User: A proline in a loop of archaeal ribonuclease P protein component 4 sits against phenylalanines from a 94-residue minibinder. I want to understand this site.

The target is: MARKLRQAKIKRIAAERMQILLNEAFKVYRRDIRLASRYVSLAFEISKRSRVKMPKLLKYVLCRKCGSFLVPGLTMSTRIVSSPHRYVEIRCLNCGNVRRIPLK

The starting binder is: EEEEEEEFEDDDDDEDVFEAMAEFAEEQDADLEFSQNPKTGTLKITFTKKGGKSYIELPDSERFKFFDLMVNGNKKELKSFLKAILKKEKKPIQ

The two are predicted to dock like this:
């Protein structure tokens, strides 16, 4: 069966579409952050439906709770704590979601 | 057999931009916070030390550069950017 080859092709196309959406979000967020948020939300939806891992760019720019495009000092605040333990705190300013990412 | 999907385990080595920012924070003996100045809309970087807080405000061009480095850059470029902003005059928060 060629089913595996066809699925690999579909996943590659999905990855390309996700990258295109991220590029468009990066181009537009200065003038229309809500449109940028829609683009990254669509990319996340594609990732879930196609079971394709999110591009690294999407990991940094998507609030997984509300779908906002995260830009430091605009839609996101970030706190970096060095003591006693190193971690990053990311706050989405749209929904208030806070994540802590421990660092080595 | 197994029905597992193929894994995309091979992340690159450049995901450690947060680690670079944490190393920088340690060098400054401070916590860092990146937020928006609500009055001006500019990026505000706050340094919190045991002796108090200080901050630097960056224009939009610098915010976009920081964002680009955070997303696409490497540790070396990000640390160089952060060190350069330290040469700017800090303002105490009272």
């Amino acid at each position: 069966m060629a089913r595996k080859l066809r699925q690999a092709k579909i996943k590659r196309i999905a990855a390309e579409r996700m990258q295109i959406l991220l590029n468009e979000a990066f181009k537009v967020y200065r003038r229309d952050i809500r449109l940028a948020s829609r683009y990254v939300s669509l990319a996340f939806e594609i990732s879930k439906r196609s079971r394709v891992k999110m591009p690294k760019l999407l990991k940094y720019v998507l609030c997984r709770k509300c779908g906002s495009f995260l830009v430091p000092g605009l839609t996101m605040s970030t706190r970096i704590v060095s003591s006693p333990h190193r971690y990053v705190e990311i706050r989405c300013l749209n929904c208030g979601n806070v994540r802590r990412i421990p660092l080595k | 057999e197994e029905e597992e999907e193929e894994e995309f385990e091979d992340d690159d080595d450049d995901e450690d931009v947060f680690e670079a920012m944490a190393e920088f924070a340690e060098e400054q003996d401070a916590d860092l916070e990146f937020s928006q100045n609500p009055k001006t809309g500019t990026l505000k970087i706050t340094f919190t030390k045991k002796g108090g807080k200080s901050y630097i405000e960056l224009p939009d061009s610098e915010r976009f550069k920081f964002f680009d480095l955070m997303v696409n850059g490497n540790k070396k470029e990000l640390k160089s950017f952060l060190k350069a902003i330290l040469k700017k005059e800090k303002k105490p928060i009272q």

How do they meet?

Advisor: Every structure here is predicted, and every verdict on binding is computed from those structures rather than measured. The proline is target P72, which meets the binder's second helix. The binder's first strand pairs with the target strand carrying T78 and I80, while its first helix reaches target K56, Y60 and V88. Each step is compared with the reference, meaning the best design so far.

User: What does the swap F67I do in the binder's second helix?

Advisor: The modelled interaction gets weaker. The phenylalanine touches target F26, Y29, V61, F69, V71 and P72, whereas isoleucine reaches only F26 and Y29. The shorter, branched side chain probably leaves this hydrophobic patch underfilled.

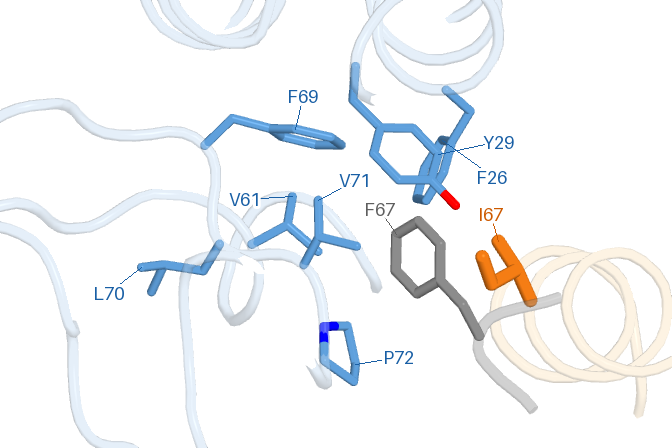
Binder F67I is shown near target F26, Y29 and P72, with the old side chain gray, the new one orange and target residues blue. Here and below, any dashes link polar atoms that lie close in one sampled model; the text goes by what most predictions agree on, which may be fewer bonds.

User: How about D11Q in the first helix with S35L in the first strand?

Advisor: The pair is expected to hurt. Position 11 loses a faint contact with target K56, and leucine only grazes target G73 and S77, as serine does. Binder F18 gains a contact with target I90. These changes don't clearly explain the decline, and neither swap can be blamed alone.

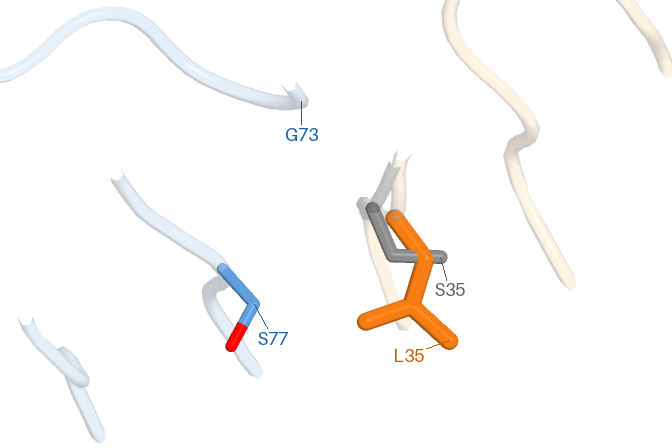
Binder S35L is shown beside target G73 and S77.

User: And E19Q, in the first helix?

Advisor: The modelled interaction stays about the same. Glutamate lies at the fringe of target R86 and L103, and glutamine stays there while also brushing target K104. The charge seems to matter little.

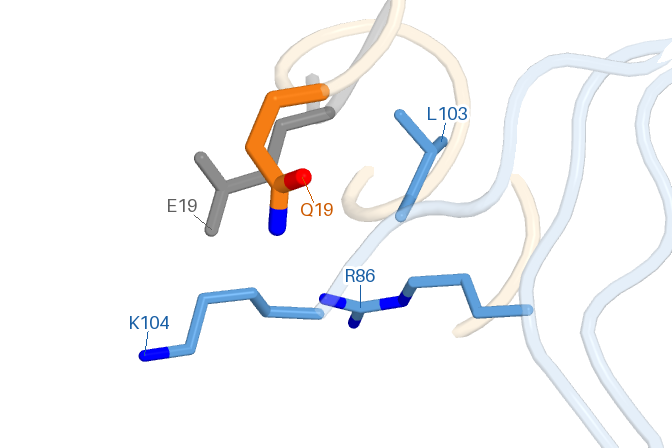
Binder E19Q is shown with target R86, L103 and K104.

User: What if E19K reverses that charge, alongside E5S in the opening loop?

Advisor: This step is computed to be neutral. Lysine still just skims target R86 and L103, and position 5 has no lasting target contact as either residue. The starting design remains the reference.

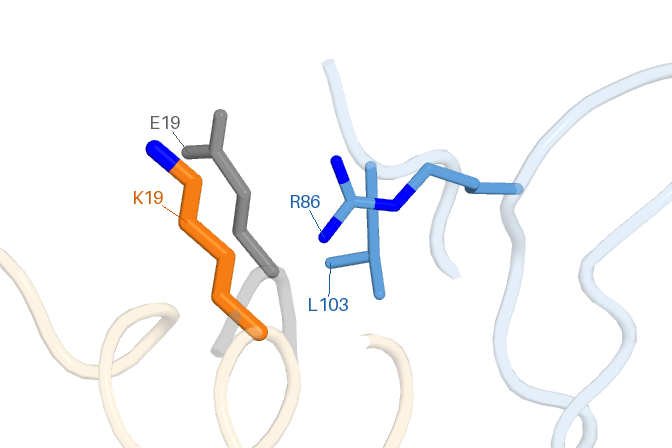
Binder E19K is shown near target R86 and L103.

User: What happens with S35T and Q36R, neighbors on the first strand?

Advisor: The modelled interaction gets stronger, and both swaps enter the reference. Threonine rests against target S77, which serine hardly reaches. Arginine keeps glutamine's contact with target G73 and extends to target L74. Elsewhere, binder D14 meets target K56 and binder R63 meets target L74. Threonine's branching generally suits strands, and arginine's length may help cover the loop, but the credit can't be divided.

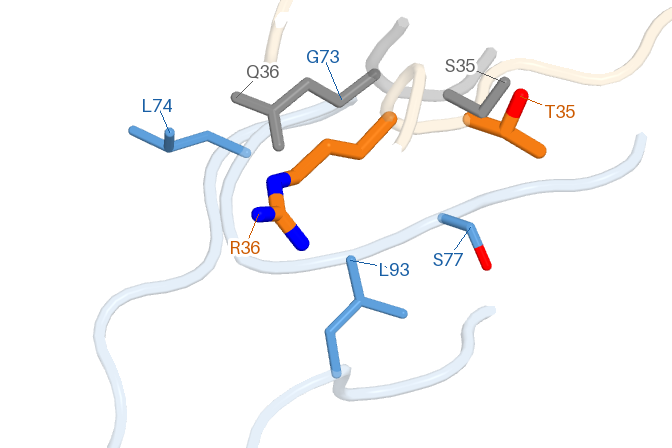
Binder S35T and Q36R are shown with target G73, L74 and S77.

User: What does F64Y do in the second helix?

Advisor: It is expected to make little difference and isn't kept. Either ring lies against target Y29 and R30, so the hydroxyl seems tolerated. Binder V17 gains a contact with target Y60, while binder R63 leaves target L74 and binder E19 loses the salt bridge it makes to target R86 in the current reference.

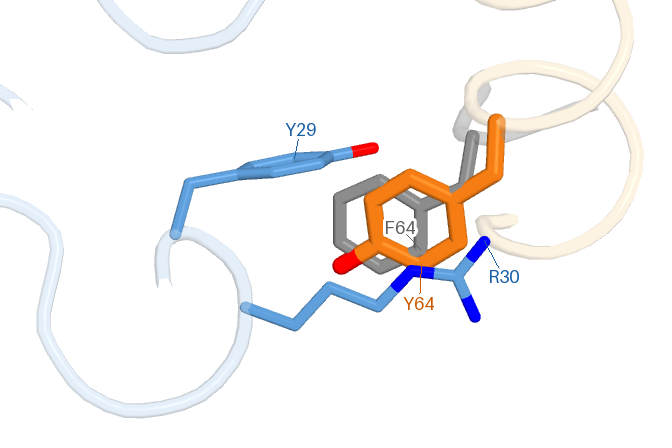
Binder F64Y is shown against target Y29 and R30.

User: And F64Y combined with F34W in the first strand?

Advisor: That combination is computed to be unfavorable. Since F64Y alone is neutral, tryptophan is the likely cause. It keeps phenylalanine's backbone hydrogen bond with target T78 and its contacts with target T78 and I80. However, binder D31 loses touch with target V81, and binder E19 again loses its salt bridge. The bulkier ring may disturb how the strand sits.

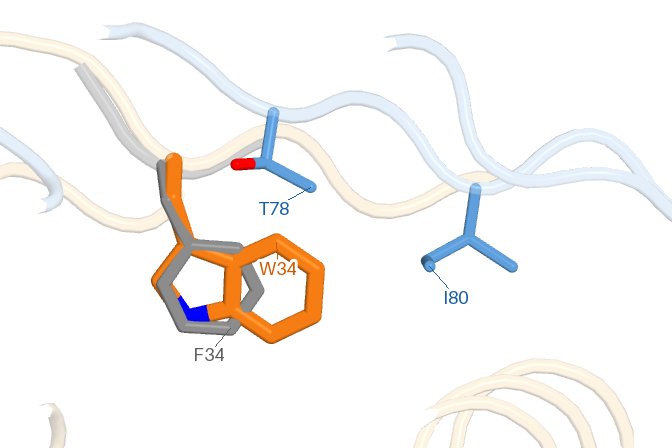
Binder F34W is shown beside target T78 and I80.

User: What about shortening its neighbor with E33D?

Advisor: The modelled interaction holds level, so the reference stands. Both acidic side chains lean on target R79. Binder D31 gains a salt bridge to that arginine, without evident benefit.

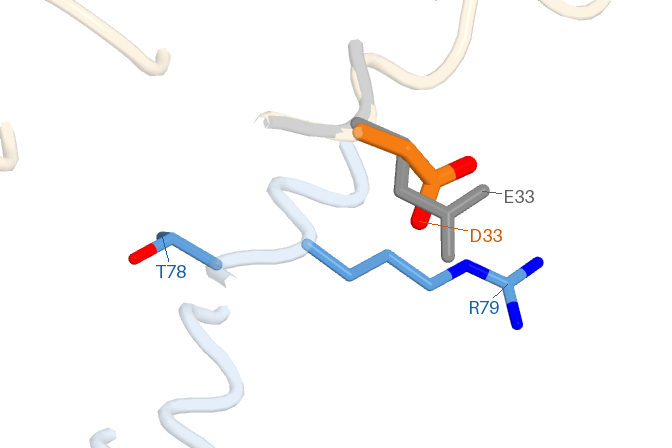
Binder E33D is shown with target T78 and R79.

User: How does F67Y fare?

Advisor: It is expected to hurt. Tyrosine keeps target F26, V71 and P72 and hydrogen-bonds to the P72 backbone, but loses target Y29, V61 and F69. The binder shifts, parting its D14 from target Y60 and its R63 from target L74. Accommodating a polar hydroxyl plausibly pulls the ring out of its hydrophobic seat.

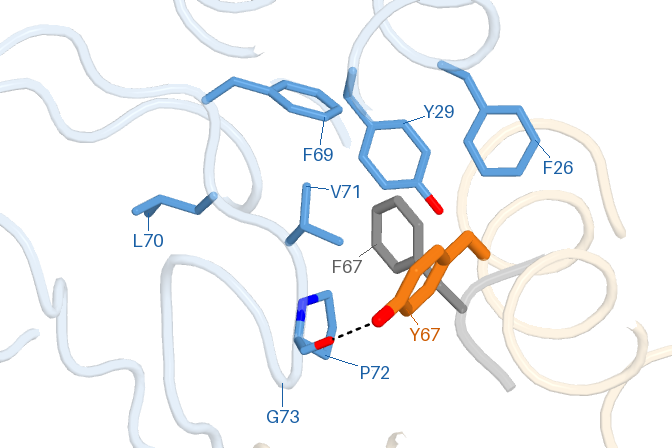
Binder F67Y is shown among target F26, Y29, V71 and P72.

User: What comes of pairing D11E with E33D?

Advisor: The pair is computed to be neutral and isn't carried forward. In the reference, binder D11 has a backbone hydrogen bond with target K56, while glutamate makes no stable contact. E33D behaves as before, staying against target R79 as binder D31 gains its salt bridge.

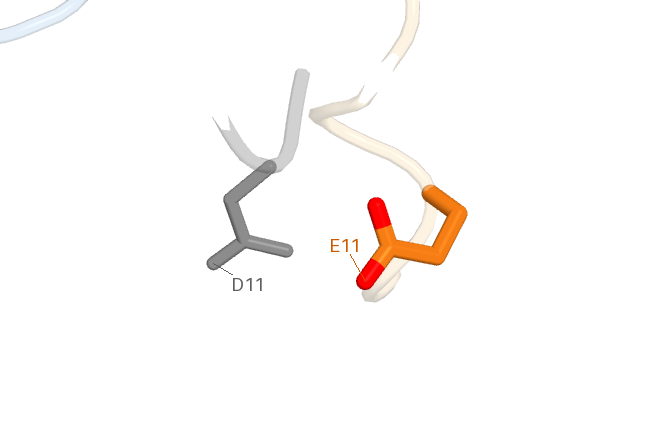
Binder D11E is shown with the old binder laid onto the new pose and no target residue close enough to draw.

User: What does R36N do on the first strand?

Advisor: The modelled interaction gets weaker. Asparagine forms a backbone hydrogen bond with target G73 but gives up arginine's packing against target G73 and L74. Binder T35 also leaves target S77 and binder R63 leaves target L74, though binder D14 gains target K59. The long side chain appears to support a cluster of contacts that the hydrogen bond doesn't replace.

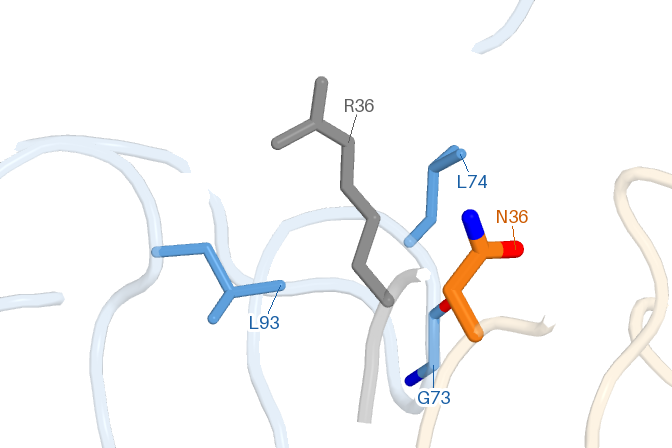
Binder R36N is shown near target G73, L74 and L93.

User: And E19Q with A22E, both in the first helix?

Advisor: Together they are expected neither to help nor to hurt, leaving the reference unchanged. Alanine scarcely reaches target I80, R86 and L103. The new glutamate presses against them, hydrogen-bonds to target S82 and forms a salt bridge with target R86. Meanwhile, position 19 loses its own bridge to that arginine, so one bridge may simply replace another.

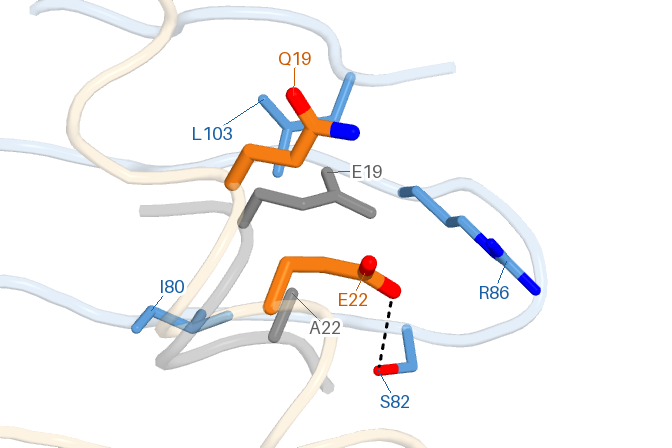
Binder E19Q and A22E are shown with target I80, S82, R86 and L103.

User: What about F67H?

Advisor: Histidine is computed to be unfavorable. It retains target F26, V71 and P72 but not Y29, V61 or F69, and binder D14 and R63 lose target Y60 and L74, respectively. Taken with isoleucine and tyrosine, this smaller, more polar ring suggests that the patch prefers both phenylalanine's reach and its nonpolar character.

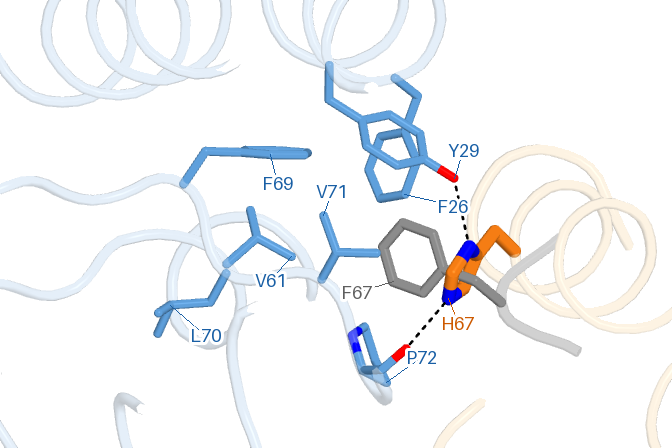
Binder F67H is shown among target F26, Y29, V61, V71 and P72.

User: What happens with D12A in the first helix?

Advisor: The modelled interaction is essentially unchanged, and the swap is left out. Aspartate only brushes target K56 in the reference, while alanine meets target K104. Binder D14 loses target Y60. This acidic side chain seems dispensable.

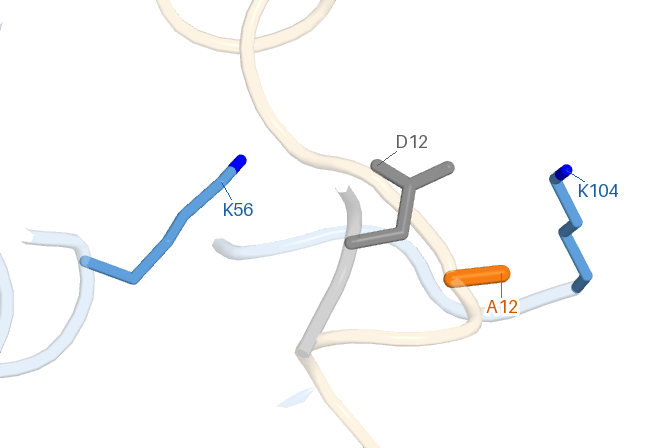
Binder D12A is shown with target K56 and K104.

User: And F34K, on the first strand?

Advisor: The modelled interaction gets far weaker. Phenylalanine lies over target T78 and I80 while its backbone pairs with T78. With lysine, the binder can't be placed reliably, so there are no new contacts to interpret. A flexible, charged side chain is presumably a poor substitute for a hydrophobic ring where the strands join.

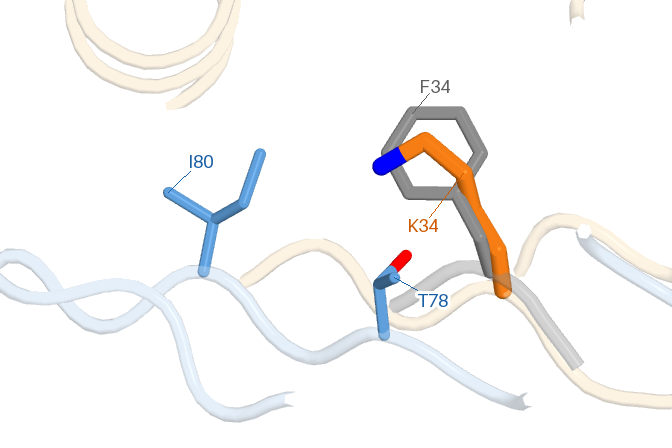
Binder F34K is shown near target T78 and I80.

User: What does M21Q do in the first helix?

Advisor: It is expected to help, and it joins the reference. Glutamine rests on target I80 just as methionine does, so the local contact doesn't explain the gain. Farther off, binder D13 gains a backbone hydrogen bond with target K56, binder D16 forms a salt bridge to that lysine, and binder V17 meets target Y60. Binder D14 and M70 lose target K56 and P72, respectively. The helix may settle more favorably overall.

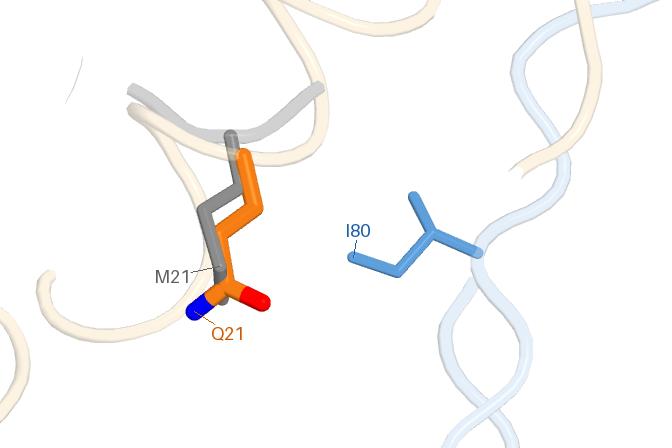
Binder M21Q is shown against target I80.

User: How about L43F, on the second strand?

Advisor: This swap is computed to be favorable and is kept. Leucine is only marginally in reach of target P72 and G73, whereas phenylalanine sits against G73. Glycine has no side chain, which may let a flat ring approach the loop closely. Binder L32 and M70 regain target I80 and P72, respectively, and binder R36 trades its contact with target G73 for a hydrogen bond to the backbone of target L74.

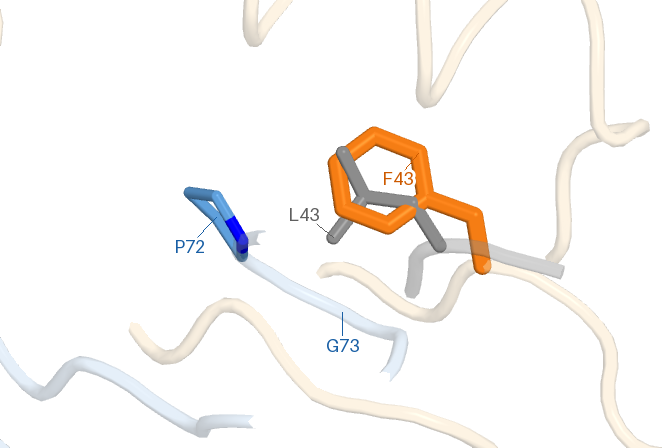
Binder L43F is shown beside target P72 and G73.

User: Which design is best overall?

Advisor: The one carrying M21Q, S35T, Q36R and L43F. Its modelled interaction is far stronger than the starting design's, and its interface is predicted with confidence.

Its sequence is: EEEEEEEFEDDDDDEDVFEAQAEFAEEQDADLEFTRNPKTGTFKITFTKKGGKSYIELPDSERFKFFDLMVNGNKKELKSFLKAILKKEKKPIQ

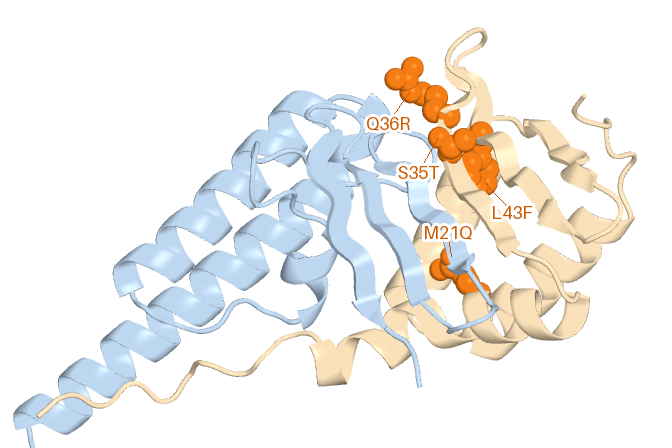
The whole final complex is shown with the target pale blue, the binder pale orange and the side chains changed by M21Q, S35T, Q36R and L43F as orange spheres.

User: So what does this target want from a binder?

Advisor: The predictions favor hydrophobic anchors beside a paired strand. Binder position 67 does best with phenylalanine, spanning the patch from target F26 and Y29 to P72. Binder L32 and F34 pair their backbones with target I80 and T78, and position 34 also prefers phenylalanine among the residues tried.

Around target G73 and L74, the models favor side chains with reach: arginine at binder position 36, accompanied by threonine at 35, and phenylalanine at 43. Over target I80, they prefer glutamine to methionine at binder position 21.

They argue against smaller or more polar residues at binder position 67, asparagine at 36, probably extra bulk at 34, and above all lysine at 34. The charge changes tried at binder positions 12, 19 and 22 bring no computed gain, and a new hydrogen bond is not expected to help here when it costs existing packing.